# Substitutions in an antibody Fv against a putative transcriptional regulator

The target was a putative transcriptional regulator from Bacillota.

Target sequence: MQKRRNFFSACRKKKGKQKEVAKDLGISEVYVRMIENGTFNPGRDLMFKMSRYFDEPIEILFPDLYGSREKH

Starting Fv (heavy chain H:, light chain L:, each numbered sequentially): VH: EVQLVESGGGLVRPGRSLRLSCTVSGFTFSDYMMSWVRQAPGKGLEWISFIMNKLDSYTKEYAASVKGRFTISRDDSKNIAYLQMNSLKTEDTAVYYCTRVDLEGPGANVNTGMDVWGQGTTVTVSS VL: DIQMTQSPSSLSASVGDRVTITCRTSQDTTGVIAWYQQKPGKAPKLLIFDISKLATGVPSRFSGSGSGTVFTLTISSLQPEDFAAYYCQQLQNSQFTFGQGTRLEIK

Every structure and effect described here came from computed predictions of the complex, not from measurement.

## Step 1. H:Thr59→Ala and L:Ser94→Pro

Owing to H:Thr59→Ala and L:Ser94→Pro, the predicted complex weakened greatly, and the starting Fv remained the working design. Both original residues, in CDR-H2 and CDR-L3 respectively, had rested against target Phe40, and L:Ser94 had hydrogen-bonded to the backbone of target Thr39 and Asn41. The variant could not be placed reliably. Alanine offers less packing surface and proline restricts a loop's shape, so either could have been responsible.

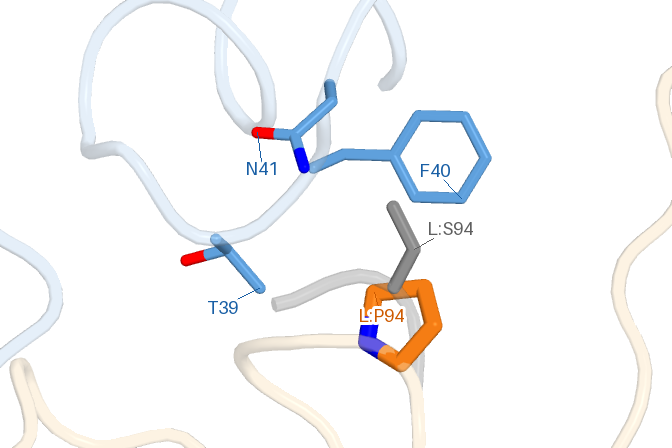
L:Ser94→Pro overlaid on the earlier pose, with the old side chain gray, the new one orange, and target Thr39, Phe40 and Asn41 blue. Only one of the repeated predictions is pictured each time, with dashes for its possible hydrogen bonds; only those that persist from model to model count as bonds in the text.

## Step 2. H:Thr59→Phe and H:Gly107→Arg

With H:Thr59→Phe and H:Gly107→Arg, predicted binding held steady, and neither was kept. H:Phe59 lay against target Tyr31 and Gly43 instead of Phe40, while H:Val110 lost touch with target Val30. Position H:107, in CDR-H3, made no lasting contact before or after. The pair seemed to trade contacts without a net gain.

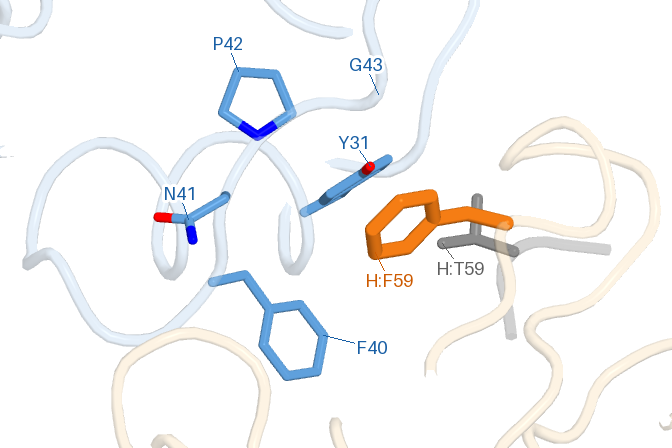
H:Thr59→Phe with target Tyr31, Phe40 and Gly43.

## Step 3. L:Leu91→Ile

Introducing L:Leu91→Ile raised predicted binding, and the variant became the working design. This CDR-L3 leucine had touched target Thr39, whereas isoleucine reached Phe40 as well. L:Phe96 also met target Phe40, and the L:Asn93 backbone gained hydrogen bonds with target Gly38 and Asn41, although H:Val110 left target Val30. Moving the side chain's branch nearer the backbone probably helped the loop fit.

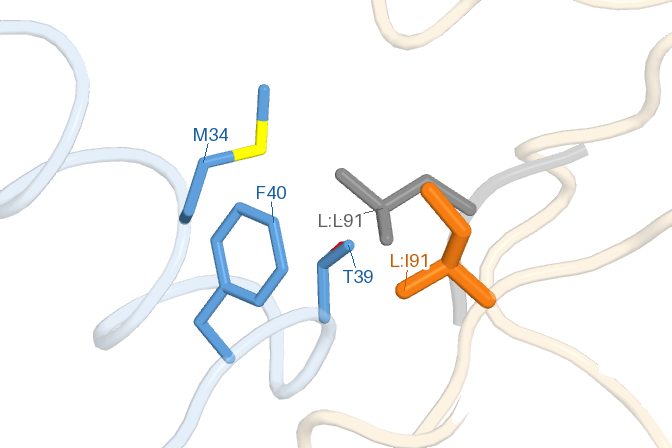
L:Leu91→Ile with target Met34, Thr39 and Phe40.

## Step 4. H:Asp56→Lys and L:Asn93→Asp

Modelled binding under H:Asp56→Lys and L:Asn93→Asp was severely impaired, and both were discarded. H:Asp56, in CDR-H2, had hydrogen-bonded to the backbone and side chain of target Ser28 and leaned against Tyr31. L:Asn93 had used its backbone to bond with target Gly38, Thr39 and Asn41. No dependable arrangement emerged. Lysine cannot accept hydrogen bonds as aspartate does, though the new negative charge in CDR-L3 may also have mattered.

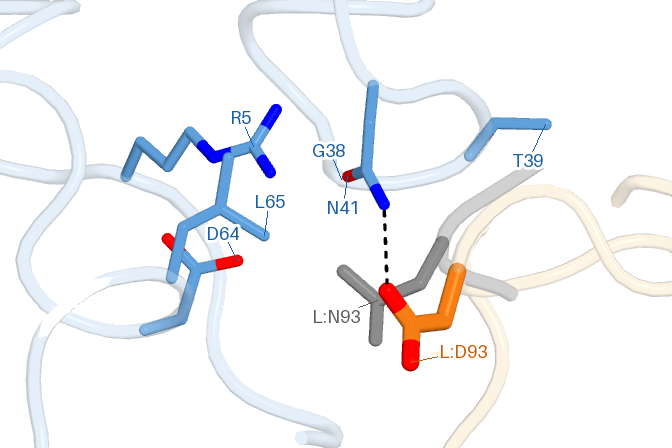
L:Asn93→Asp with target Gly38, Thr39, Asn41 and Asp64.

## Step 5. H:Leu103→Tyr

H:Leu103→Tyr was a probable wash in the prediction and was not retained. In CDR-H3, leucine had contacted target Val30 and Phe40. Tyrosine kept both, touched target Tyr31 and hydrogen-bonded to its backbone, while H:Thr112 reached target Phe40. These added contacts did not explain the unchanged outcome.

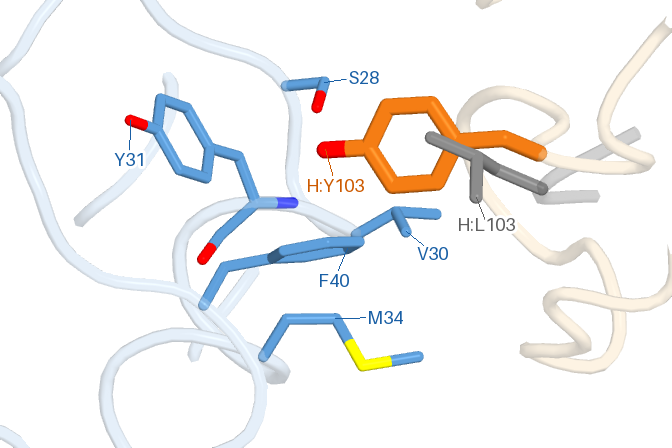
H:Leu103→Tyr with target Val30, Tyr31 and Phe40.

## Step 6. H:Asp56→Met

Swapping in H:Asp56→Met left the Fv a much weaker predicted binder, so aspartate stayed. Methionine settled against target Val30 and Tyr31 but made no hydrogen bonds to Ser28. H:Leu55 lost target Ile27 and L:Asn93 lost its bond to target Asn41, while H:Thr59 gained one to target Tyr31. This isolated substitution suggested that hydrophobic packing could not replace aspartate's polar bonds.

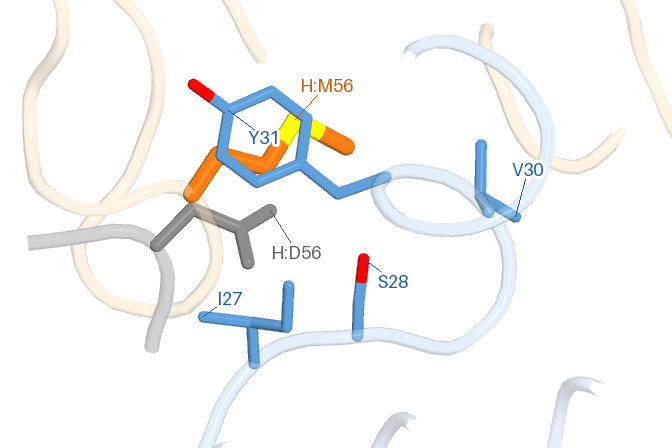
H:Asp56→Met with target Ile27, Ser28, Val30 and Tyr31.

## Step 7. H:Phe50→Tyr and H:Leu103→Arg

Owing to H:Phe50→Tyr and H:Leu103→Arg, the modelled complex strengthened, and both entered the working design. In CDR-H2, H:Tyr50 preserved the aromatic contact with target Phe40. H:Arg103 kept target Val30 and exchanged Phe40 for Met34, plausibly using its long aliphatic stem. L:Thr30 lost a hydrogen bond to target Thr39. The gain could not be assigned to either substitution alone.

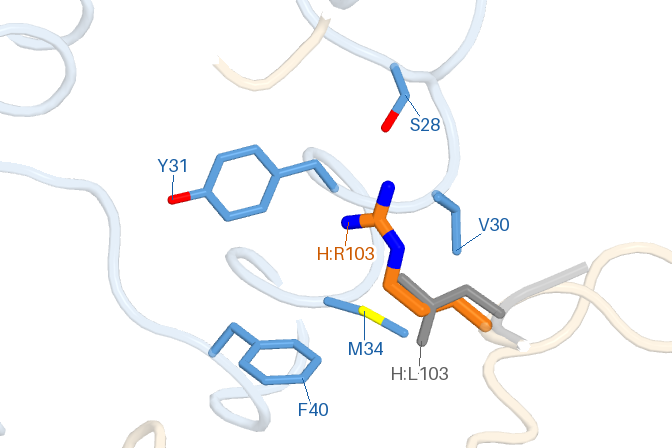
H:Leu103→Arg with target Val30, Met34 and Phe40.

## Step 8. H:Val110→Ser and L:Phe96→Asn

With H:Val110→Ser and L:Phe96→Asn, expected binding weakened sharply, and the pair was dropped. The CDR-H3 valine had nestled against target Arg33 and Met34, and the CDR-L3 phenylalanine against target Phe40. The variant's position on the target was uncertain. Both substitutions replaced hydrophobic side chains with smaller polar ones, probably undermining packing at one or both sites.

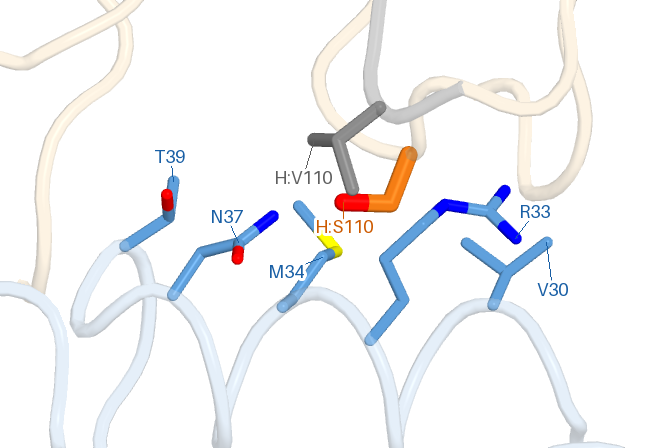
H:Val110→Ser with target Val30, Arg33 and Met34.

## Step 9. H:Asp56→Trp and L:Ser94→Tyr

Introducing H:Asp56→Trp and L:Ser94→Tyr greatly lowered predicted binding, leaving the working design unchanged. The aspartate had hydrogen-bonded to target Ser28, and the serine to the backbone of target Thr39 and Asn41. Bulky rings may have crowded these polar sites, but without a trustworthy model of the complex, their effects remained unclear.

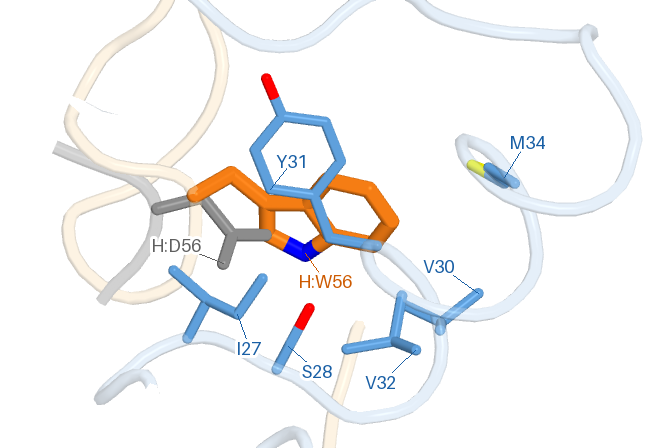
H:Asp56→Trp overlaid on the earlier pose, with target Ile27, Ser28 and Tyr31.

## Step 10. H:Tyr50→Phe and H:Asn109→Trp

H:Tyr50→Phe with H:Asn109→Trp was computed to be a probable impairment and was set aside. Position H:50 still met target Phe40, and tryptophan in CDR-H3 only grazed target Arg33, as asparagine had. However, H:Arg103 lost target Val30 and Met34, and H:Val110 also lost Met34. This apparent loosening of CDR-H3 may have outweighed a new bond from L:Gln92 to the backbone of target Gly38.

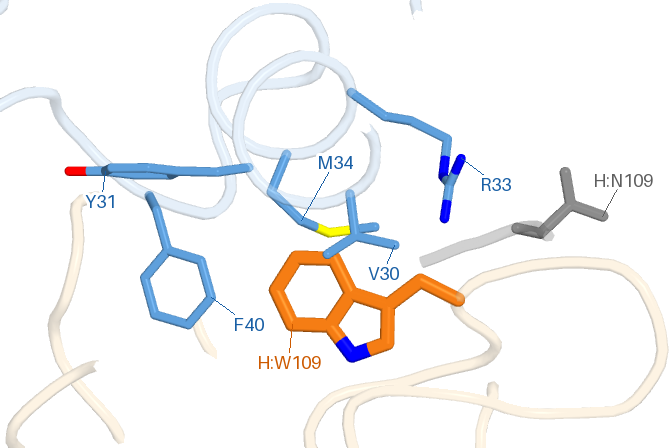
H:Asn109→Trp with target Val30, Arg33 and Met34, the old binder overlaid on the new pose.

## Step 11. H:Asp56→Val

Swapping in H:Asp56→Val made the Fv a far weaker binder in the prediction, and aspartate was retained. No reliable binding position was found. Valine is close to aspartate in size but cannot make its side-chain hydrogen bonds to target Ser28, which pointed to lost chemistry more than added bulk.

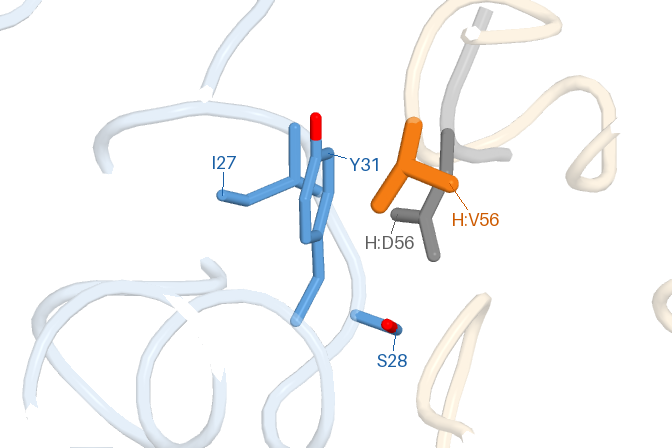
H:Asp56→Val overlaid on the earlier pose, with target Ile27, Ser28 and Tyr31.

## Step 12. H:Asn109→Gly and L:Ser94→Asn

Predicted binding under H:Asn109→Gly and L:Ser94→Asn was improved, and both were carried forward. Where H:Asn109 had merely brushed target Arg33, the glycine backbone hydrogen-bonded to it, and H:Glu104 gained a salt bridge to the same arginine. Glycine's flexibility may have let CDR-H3 settle there.

L:Asn94 kept serine's packing and hydrogen bond with target Asn41 but gave up Thr39 and Phe40. L:Ile91 also lost target Thr39, and L:Asn93 lost its backbone bonds with target Gly38 and Thr39. The gains at target Arg33 plausibly outweighed these losses, although neither substitution was tested alone.

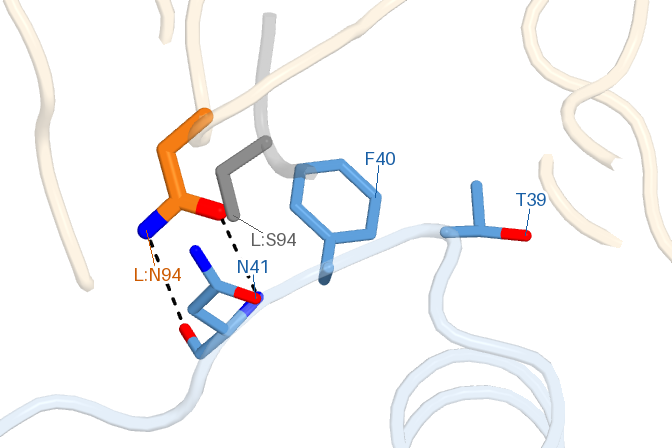
L:Ser94→Asn with target Thr39, Phe40 and Asn41.

## Step 13. H:Asp56→Thr

Owing to H:Asp56→Thr, the computed complex weakened drastically, and the substitution was rejected. The Fv could no longer be positioned with confidence. Threonine can form hydrogen bonds, but its shorter, neutral side chain apparently could not stand in for the carboxylate at target Ser28.

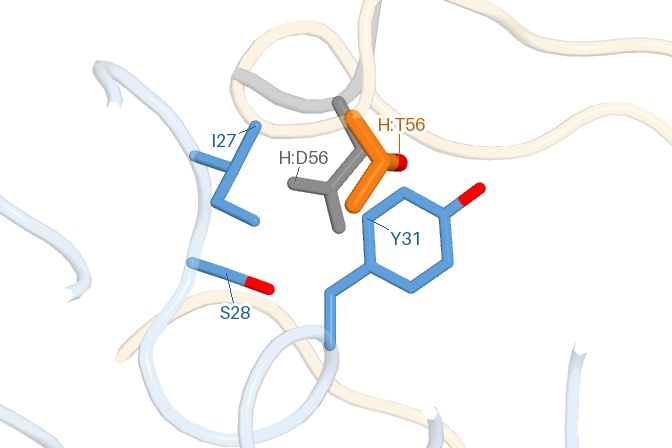
H:Asp56→Thr overlaid on the earlier pose, with target Ile27, Ser28 and Tyr31.

## Step 14. H:Thr59→Ile and L:Asp28→Ser

With H:Thr59→Ile and L:Asp28→Ser, modelled binding fell steeply, and neither was adopted. Isoleucine pressed against target Tyr31, which threonine had only skimmed. In CDR-L1, serine lightly touched target Gln2, whereas aspartate had lacked a steady partner.

The Fv shifted, gaining contacts with target Met1, Arg4 and Ser28. Meanwhile H:Arg103 lost target Val30 and Met34, and H:Gly109 lost its bond to target Arg33. Disengagement from this helix probably accounted for the decline.

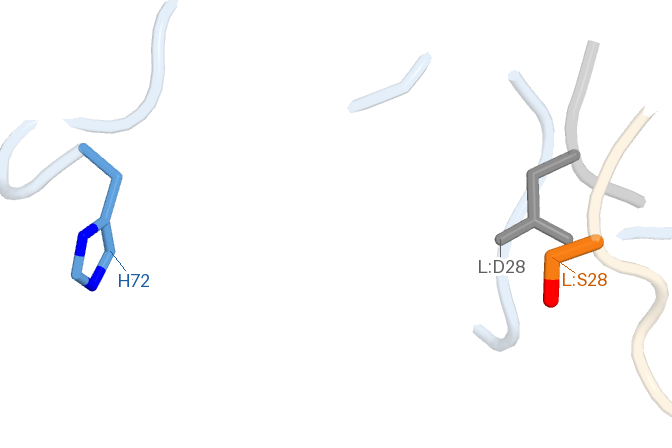
L:Asp28→Ser with target His72.

## Step 15. H:Tyr50→Ile and H:Asp56→Tyr

Introducing H:Tyr50→Ile and H:Asp56→Tyr lowered expected binding by a wide margin, and the working design stood. The variant yielded no convincing placement. It removed both a ring that had met target Phe40 and the carboxylate that had bonded to target Ser28, and either loss may have contributed.

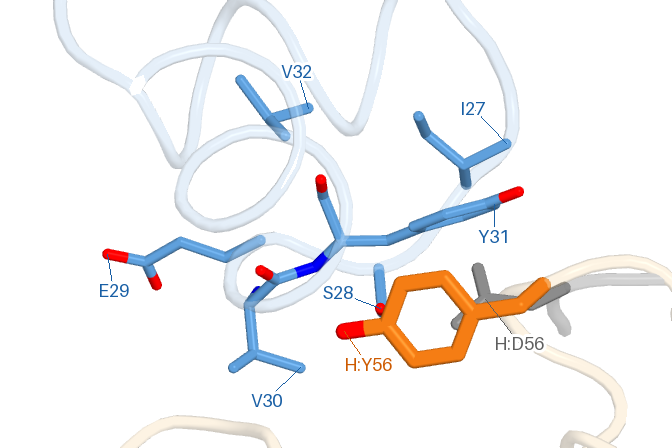
H:Asp56→Tyr overlaid on the earlier pose, with target Ile27, Ser28 and Tyr31.

## The resulting design

The best design overall came from step 12 and was predicted to bind far better than the starting Fv, with a confidently modelled interface. It carried H:Phe50→Tyr, H:Leu103→Arg, H:Asn109→Gly, L:Leu91→Ile and L:Ser94→Asn.

Final sequence: VH: EVQLVESGGGLVRPGRSLRLSCTVSGFTFSDYMMSWVRQAPGKGLEWISYIMNKLDSYTKEYAASVKGRFTISRDDSKNIAYLQMNSLKTEDTAVYYCTRVDREGPGAGVNTGMDVWGQGTTVTVSS VL: DIQMTQSPSSLSASVGDRVTITCRTSQDTTGVIAWYQQKPGKAPKLLIFDISKLATGVPSRFSGSGSGTVFTLTISSLQPEDFAAYYCQQIQNNQFTFGQGTRLEIK

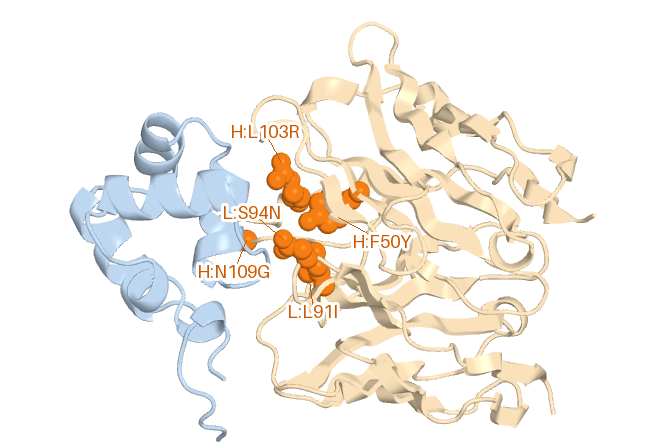
The whole final complex, with the target pale blue, the binder pale orange, and side chains that differ from the start as orange spheres.

## What this target wanted from a binder

The predictions most clearly favored aspartate at H:56, hydrogen-bonded to target Ser28. Methionine, valine and threonine each did far worse alone, as did pairs containing lysine, tryptophan or tyrosine there.

Around target Phe40, they favored hydrophobic and aromatic side chains: H:Met33, H:Tyr50, H:Met52 and L:Ile91. That isoleucine was the only improvement isolated to a single substitution. Nearby, compact polar serine or asparagine at L:94 bonded to the backbone of target Asn41.

Along the target helix, they favored close engagement by CDR-H3. The long H:Arg103 covered target Val30 and Met34, and hydrophobic H:Val110 lay against target Arg33 and Met34. Acidic H:Glu104 and the backbones of H:Ala108 and H:Gly109 gave that target arginine its polar partners.

Besides replacing H:Asp56, the predictions disfavored changes that drew CDR-H3 off this helix. On evidence from pairs only, they also argued against proline or tyrosine at L:94 and small polar residues at H:110 and L:96. Extra contacts alone did not ensure better predicted binding.